User: The target is the protein component of ribonuclease P, the enzyme that trims precursor tRNAs, from a Cloacimonadota bacterium.

Target sequence: MARFITRHHEYRSLFPCEFYLRSEHFLAAVTSSDAEFSLGITIGKNIGKAHQRNKLKRRIKAFMRSNEQLLPDGFKLNLIARVGAAQLSWPSLCEQLHQIIQSLKDRSLK

Starting minibinder sequence: SLEKTRRNALRNLRKLLRLARRELKFFENEPEPNQEVIRLIKKIIRFIKAAMKAIKKAKSEEDVKEDYAHFQVQAYDTMEEIKKAMQ

Predicted complex (target, then binder):
Amino acid sequence: MARFITRHHEYRSLFPCEFYLRSEHFLAAVTSSDAEFSLGITIGKNIGKAHQRNKLKRRIKAFMRSNEQLLPDGFKLNLIARVGAAQLSWPSLCEQLHQIIQSLKDRSLK
Amino acid sequence: SLEKTRRNALRNLRKLLRLARRELKFFENEPEPNQEVIRLIKKIIRFIKAAMKAIKKAKSEEDVKEDYAHFQVQAYDTMEEIKKAMQ
Repeated sequence: MARFITRHHEYRSLFPCEFYLRSEHFLAAVTSSDAEFSLGITIGKNIGKAHQRNKLKRRIKAFMRSNEQLLPDGFKLNLIARVGAAQLSWPSLCEQLHQIIQSLKDRSLK
Repeated sequence: SLEKTRRNALRNLRKLLRLARRELKFFENEPEPNQEVIRLIKKIIRFIKAAMKAIKKAKSEEDVKEDYAHFQVQAYDTMEEIKKAMQ
């Protein structure tokens, strides 16, 4: 059977996170913690020009402030933009961020 | 510091490169090699090398973290393709 799949824990240990959540235009690298919810935002230069990246960062922060009550404590989340994220409409951006938050909440039912 | 962050990122990428090369050899030497898996492992190797090149030239901790995160997206997507190709 596939060695590559059976070594998933070894592969994962080389990435600085416990698990990933995803949407079409975001990848969220997640680590558990003992603290309140913590958000990092990483928008690489491949996503767009500086002003486009800064605008996307501001929109993500605005969403998170407006939805603070949905964010489960005990996690550190690094949200990584994928190609196309800077061109999302506000409703599409919100939909994808809600998707990631819901997936995180589903994992936190423990 | 920049240099500690760079060194840690490069150390991780070098470990991944060794693993990917070992896996490539394994799949190439199977009795009936899966050419799609082989292609995708080669793709990961190219992404690792590109990330290492970018990080060696990075001028700030922020740039190293961004370059590494870009690689994380590429690697995640390629690993999902490998899983599908092995089904």

Where does the binder sit?

Expert: The site spans a target helix carrying R7, E10, Y11 and L14, the loop at F15 and P16, and a sheet presenting Y20, L27, T42 and I80, with R22 and R82 nearby. The binder meets it mainly through helices 1 and 3. All structures and binding effects here are computed predictions, not laboratory measurements.

User: In binder helix 3, Q72 touches target F15 and hydrogen bonds to Y20, while Y76 lies against target Y20, R22 and L27. Evaluate the effect of Q72M with Y76W on affinity.

Expert: Predicted affinity falls sharply, and the mutant has no reliable placement on the target. Methionine cannot reproduce glutamine's hydrogen bond, and tryptophan may be too bulky, but either could be responsible.

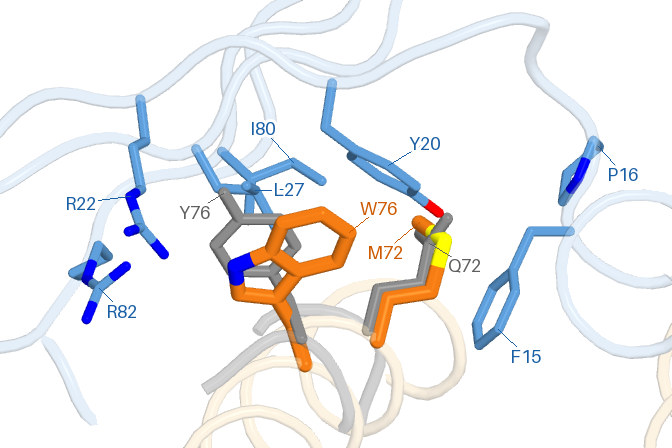
Q72M and Y76W near target F15, Y20, R22 and L27, with old side chains gray, new ones orange and target residues blue. Only one of the repeated predictions is pictured each time, with dashes for its possible hydrogen bonds; a bond that most other predictions lack is treated as absent in the text.

User: D77, in helix 3, forms a salt bridge with target R82. Is D77M worth pursuing?

Expert: No, it is predicted to bind worse, and its position becomes uncertain. Methionine removes the countercharge to an arginine, which probably helps locate this helix.

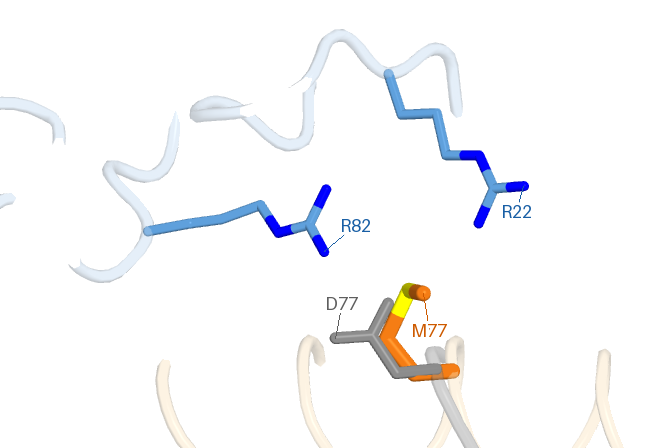
D77M beside target R22 and R82.

User: N12, in helix 1, only grazes target L14. Does N12D weaken the interaction?

Expert: No, the modelled interaction is essentially unaffected. The aspartate finds no lasting partner, so the added charge apparently matters little. The starting design remains the current lead.

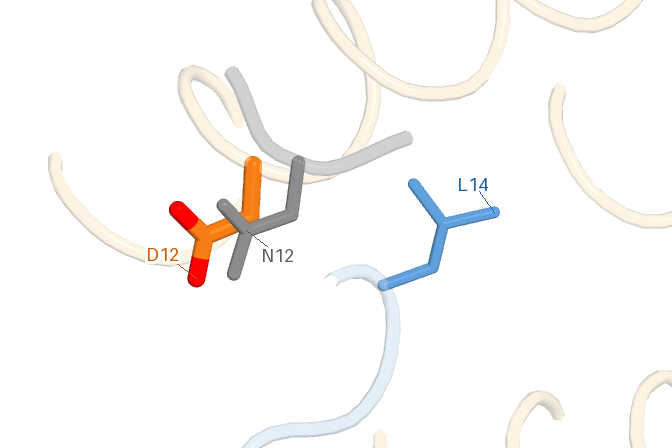
N12D near target L14.

User: Binder R22, in helix 1, sits close to the like charge of target R7. A69, in helix 3, rests on target T42 and I80. Assess whether R22W with A69V damages binding.

Expert: It does; predicted binding suffers badly, with no dependable pose. Any relief of repulsion is evidently not enough. Valine may crowd the sheet where alanine fits, though the tryptophan could also be at fault.

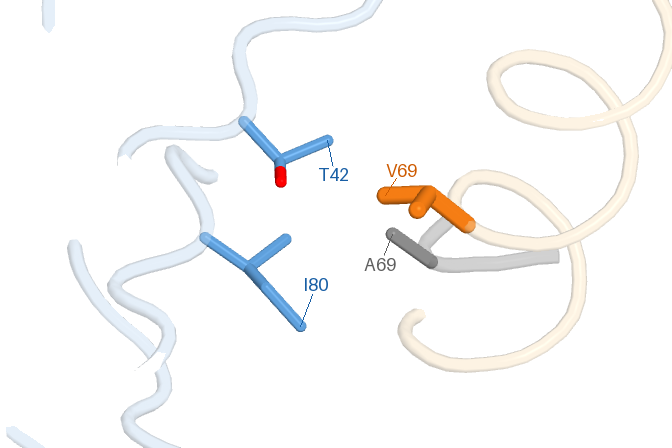
A69V against target T42 and I80.

User: K15, in helix 1, leans on target L14, and Q72 contacts target F15 and Y20. What do K15M and Q72F do to affinity?

Expert: It is expected to decrease, and the docking is unresolved. Phenylalanine puts a rigid ring in place of a hydrogen-bonding amide, a plausible cost that cannot be separated from K15M.

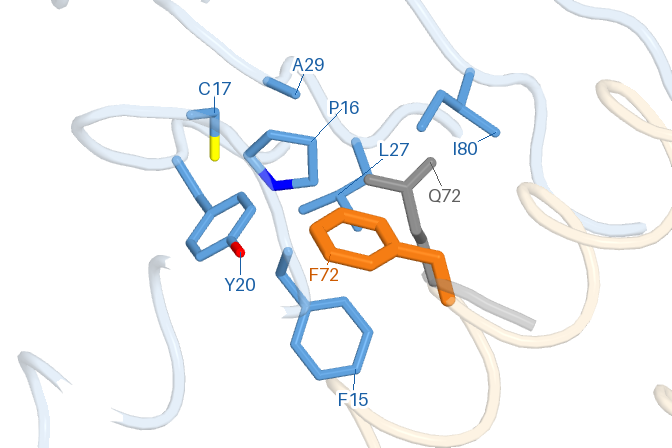
Q72F among target F15, P16, Y20 and I80.

User: A69 faces target T42 and I80, and Y76 covers target Y20, R22 and L27. Is A69L with Y76R worth pursuing?

Expert: No, it is predicted to bind far worse, without a trustworthy pose. Leucine again enlarges position 69, while arginine trades an aromatic ring for positive charge near target R22. Either might disrupt the fit.

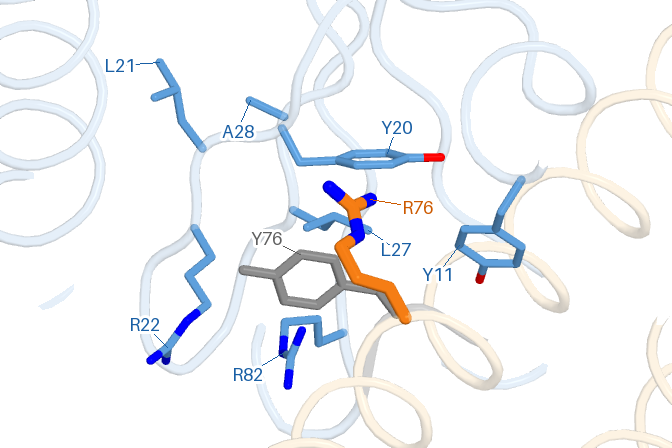
Y76R, laid onto the earlier design's pose, near target Y20, R22, L27 and R82.

User: E66, in helix 3, touches target G44, and Q72 hydrogen bonds to target Y20. Does E66D with Q72L weaken the interaction?

Expert: Yes, the computed interaction weakens, and the binder's placement is unclear. Aspartate has less reach, and leucine lacks a polar tip; neither is tested alone.

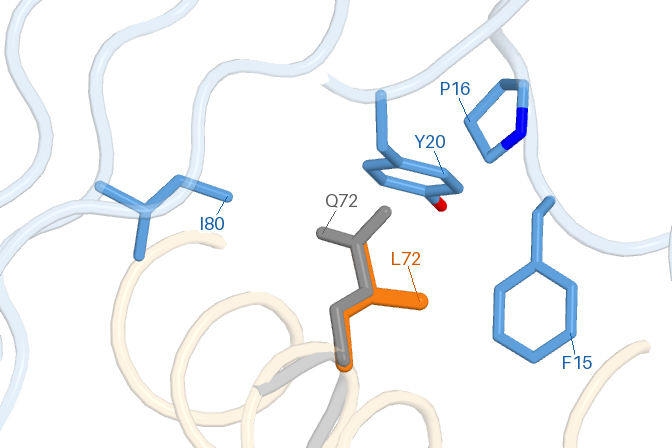
Q72L near target F15, P16, Y20 and I80.

User: L16, in helix 1, nestles against target Y11, L14 and F15. Assess whether L16F damages binding.

Expert: It doesn't; predicted binding holds steady. Phenylalanine meets the same residues, while binder I41 picks up target F4 and binder K15 leaves target L14. The patch seems to accept either hydrophobic side chain, and the starting design stays ahead.

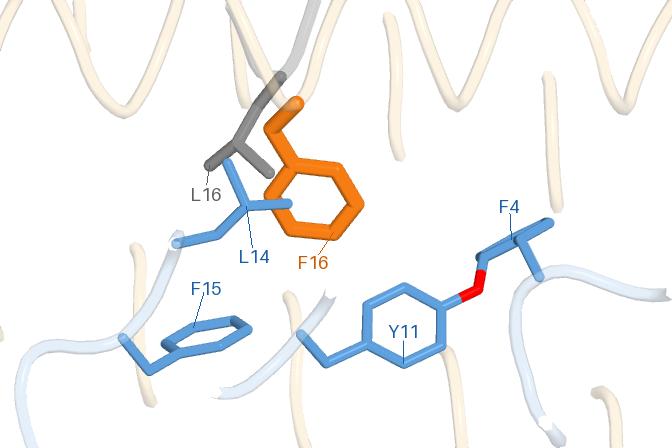
L16F with target F4, Y11, L14 and F15.

User: L19, in helix 1, brushes target R7. V73, in helix 3, contacts target L27, I80 and R82. Evaluate L19T with V73I.

Expert: Predicted affinity increases, making this mutant the current lead. The binder shifts: T19 meets target L14 as K15 leaves it, and M79 reaches target F15. I73 keeps valine's partners, and its extra carbon may fill the space better, though the substitutions share the credit.

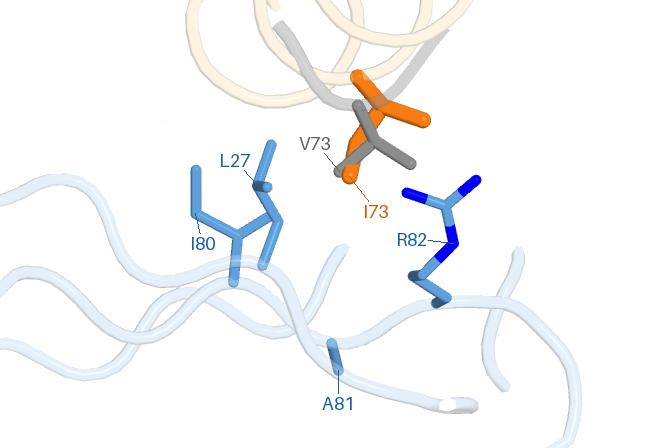
V73I against target L27, I80 and R82.

User: In that lead, Q72 hydrogen bonds to target Y20 and touches I80. Is Q72V worth pursuing?

Expert: No, the prediction is weaker binding. Valine contacts target F15 and Y20 but cannot make the hydrogen bond. The pose moves, separating binder T19, Y68 and M79 from target L14, P16 and F15, respectively. This lone substitution suggests that glutamine helps set the binder's position.

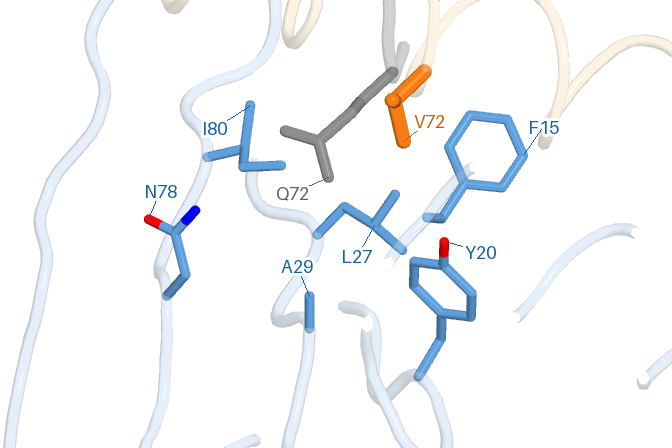
Q72V near target F15, Y20 and I80.

User: A75, in helix 3, touches target F15. Does A75L weaken the interaction?

Expert: No, the modelled interaction tightens, and A75L joins the current lead. Leucine keeps the F15 contact, while binder Q72 settles against target P16 and Y20, and I41 reaches target F4. The larger side chain probably buries more of the hydrophobic loop.

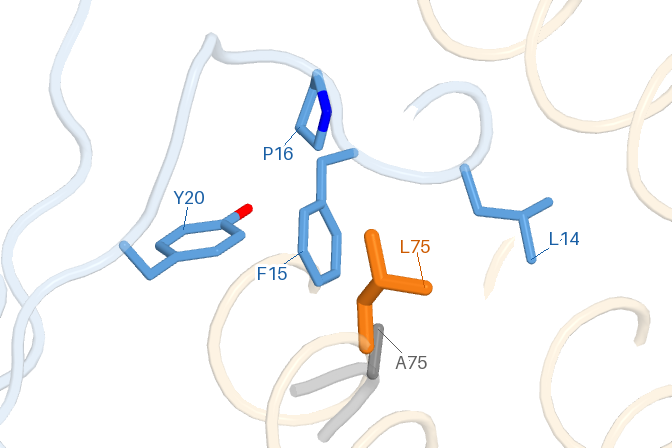
A75L beside target L14, F15, P16 and Y20.

User: I41, in helix 2, now contacts target F4, and L75 sits on target F15. Assess whether I41M with L75V damages binding.

Expert: It doesn't; computed binding is about the same, and the lead stands. M41 makes no persistent contact, and V75 only skims target L14, F15 and Y20. The contacts don't explain why this costs so little.

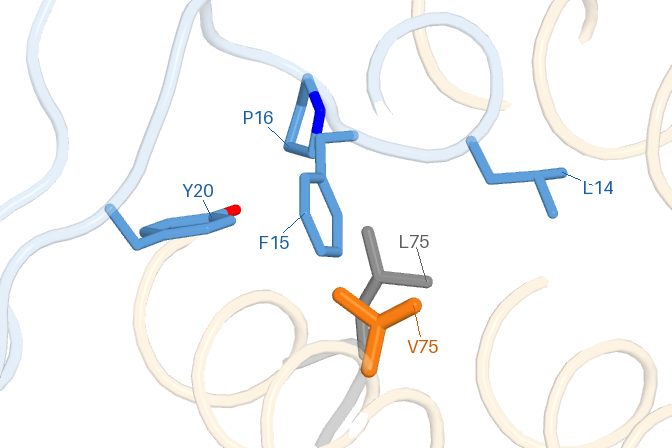
L75V near target L14, F15, P16 and Y20.

User: F26, in helix 1, lies against target R3, and I73 against target L27, I80 and R82. How do F26K and I73V affect affinity?

Expert: Predicted affinity decreases. K26 gains a salt bridge with target E10, but V73 hardly reaches its partners. Binder E23 and I41 also lose target F4, and L75 loses F15. The new charge pair apparently cannot repay the looser packing.

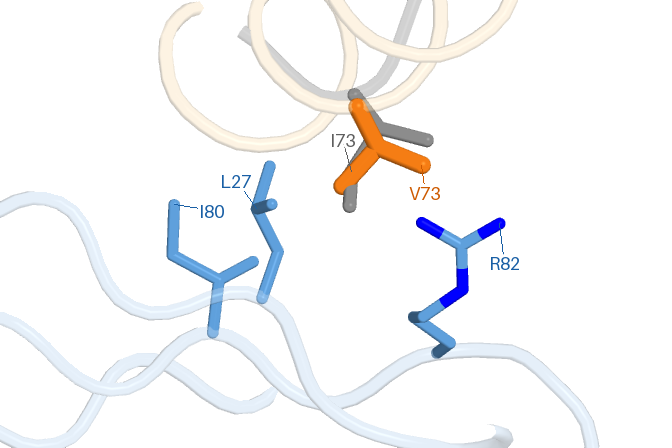
I73V with target L27, I80 and R82.

User: E23, in helix 1, touches target F4 and pairs with R7, but sits near the like-charged E10. M79, in helix 3, contacts target Y11, L14 and F15. Is E23L with M79L worth pursuing?

Expert: Yes, it is predicted to bind better and becomes the current lead. L23 rests on target E10 and L14. L79 keeps methionine's partners and adds a backbone hydrogen bond with Y11. Binder E30 takes over the salt bridge to target R7, while F26 meets target T6 and F27 meets R7, although some contacts elsewhere lapse. Relieving repulsion while preserving a charge pair may help, but neither substitution is isolated.

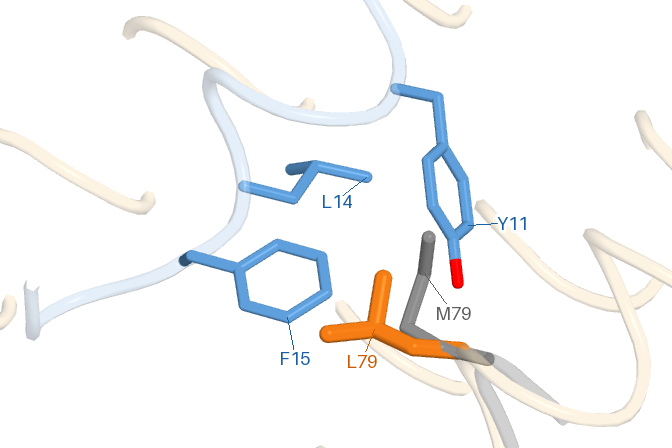
M79L against target Y11, L14 and F15.

User: Q72 still hydrogen bonds to target Y20 and touches I80, and L75 now rests on target P16. Does Q72E with L75A weaken the interaction?

Expert: Yes, the predicted weakening is large. E72 keeps the hydrogen bond and A75 touches target F15, but binder L23, F26 and F27 lose target E10, T6 and R7, respectively. So that bond alone is insufficient. Burying a charge may be costly, and alanine undoes an earlier gain.

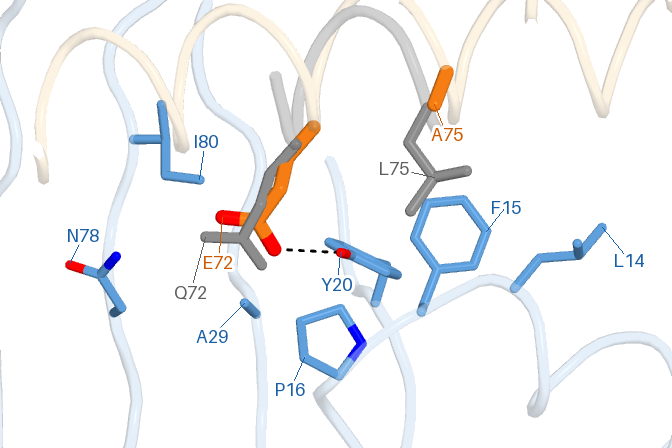
Q72E and L75A near target F15, P16, Y20 and I80.

User: Neither N12, in helix 1, nor I48, in helix 2, keeps contact with the target. Assess whether N12F with I48V damages binding.

Expert: It does; modelled binding suffers greatly. F12 reaches target F15 and P16, and V48 stays out of contact, but binder T19, L23 and F26 lose target S13, E10 and T6, respectively. The ring may pry helix 1 away, or the smaller valine may loosen the binder's own packing.

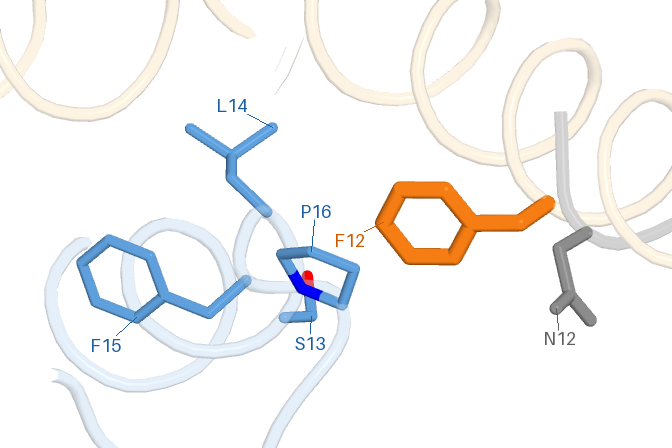
N12F near target S13, L14, F15 and P16.

User: Which design is best overall, and what does this target want?

Expert: The best carries L19T, E23L, V73I, A75L and M79L. It is predicted to bind far better than the start, with a confidently modelled interface.

Final sequence: SLEKTRRNALRNLRKLLRTARRLLKFFENEPEPNQEVIRLIKKIIRFIKAAMKAIKKAKSEEDVKEDYAHFQIQLYDTLEEIKKAMQ

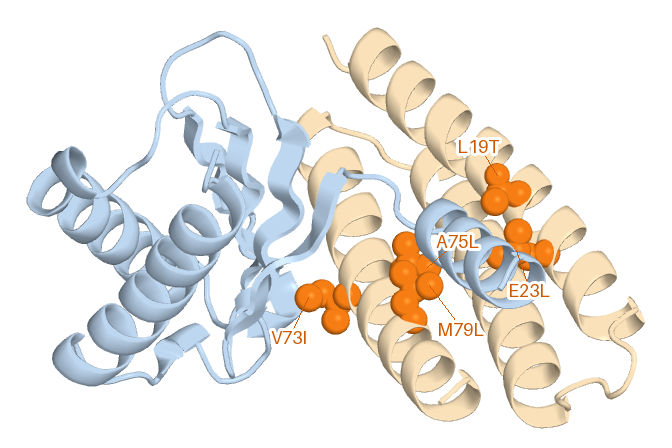
The final complex, with the target pale blue, the binder pale orange and side chains that differ from the start as orange spheres.

The predictions favor close hydrophobic packing along binder helix 3: isoleucine at 73 against target L27 and I80, leucine at 75 by the F15 and P16 loop, and leucine at 79 against Y11, L14 and F15. They also favor keeping neutral, polar Q72 for target Y20 and acidic D77 for target R82. Small A69 and aromatic Y76 look worth preserving, though they are only changed in pairs.

On helix 1, the favored arrangement has a hydrophobic residue at 16, T19 by target S13, L23 against target E10 and L14, and F26 and F27 along target R7. Binder R22, E30 and D63 complete the interface with salt bridges to target E10, R7 and K45, respectively.

The predictions argue against replacing Q72 or removing the charge at 77, and more tentatively against bulk at 12 or 69, a positive charge at 76, and new contacts made at the expense of existing packing.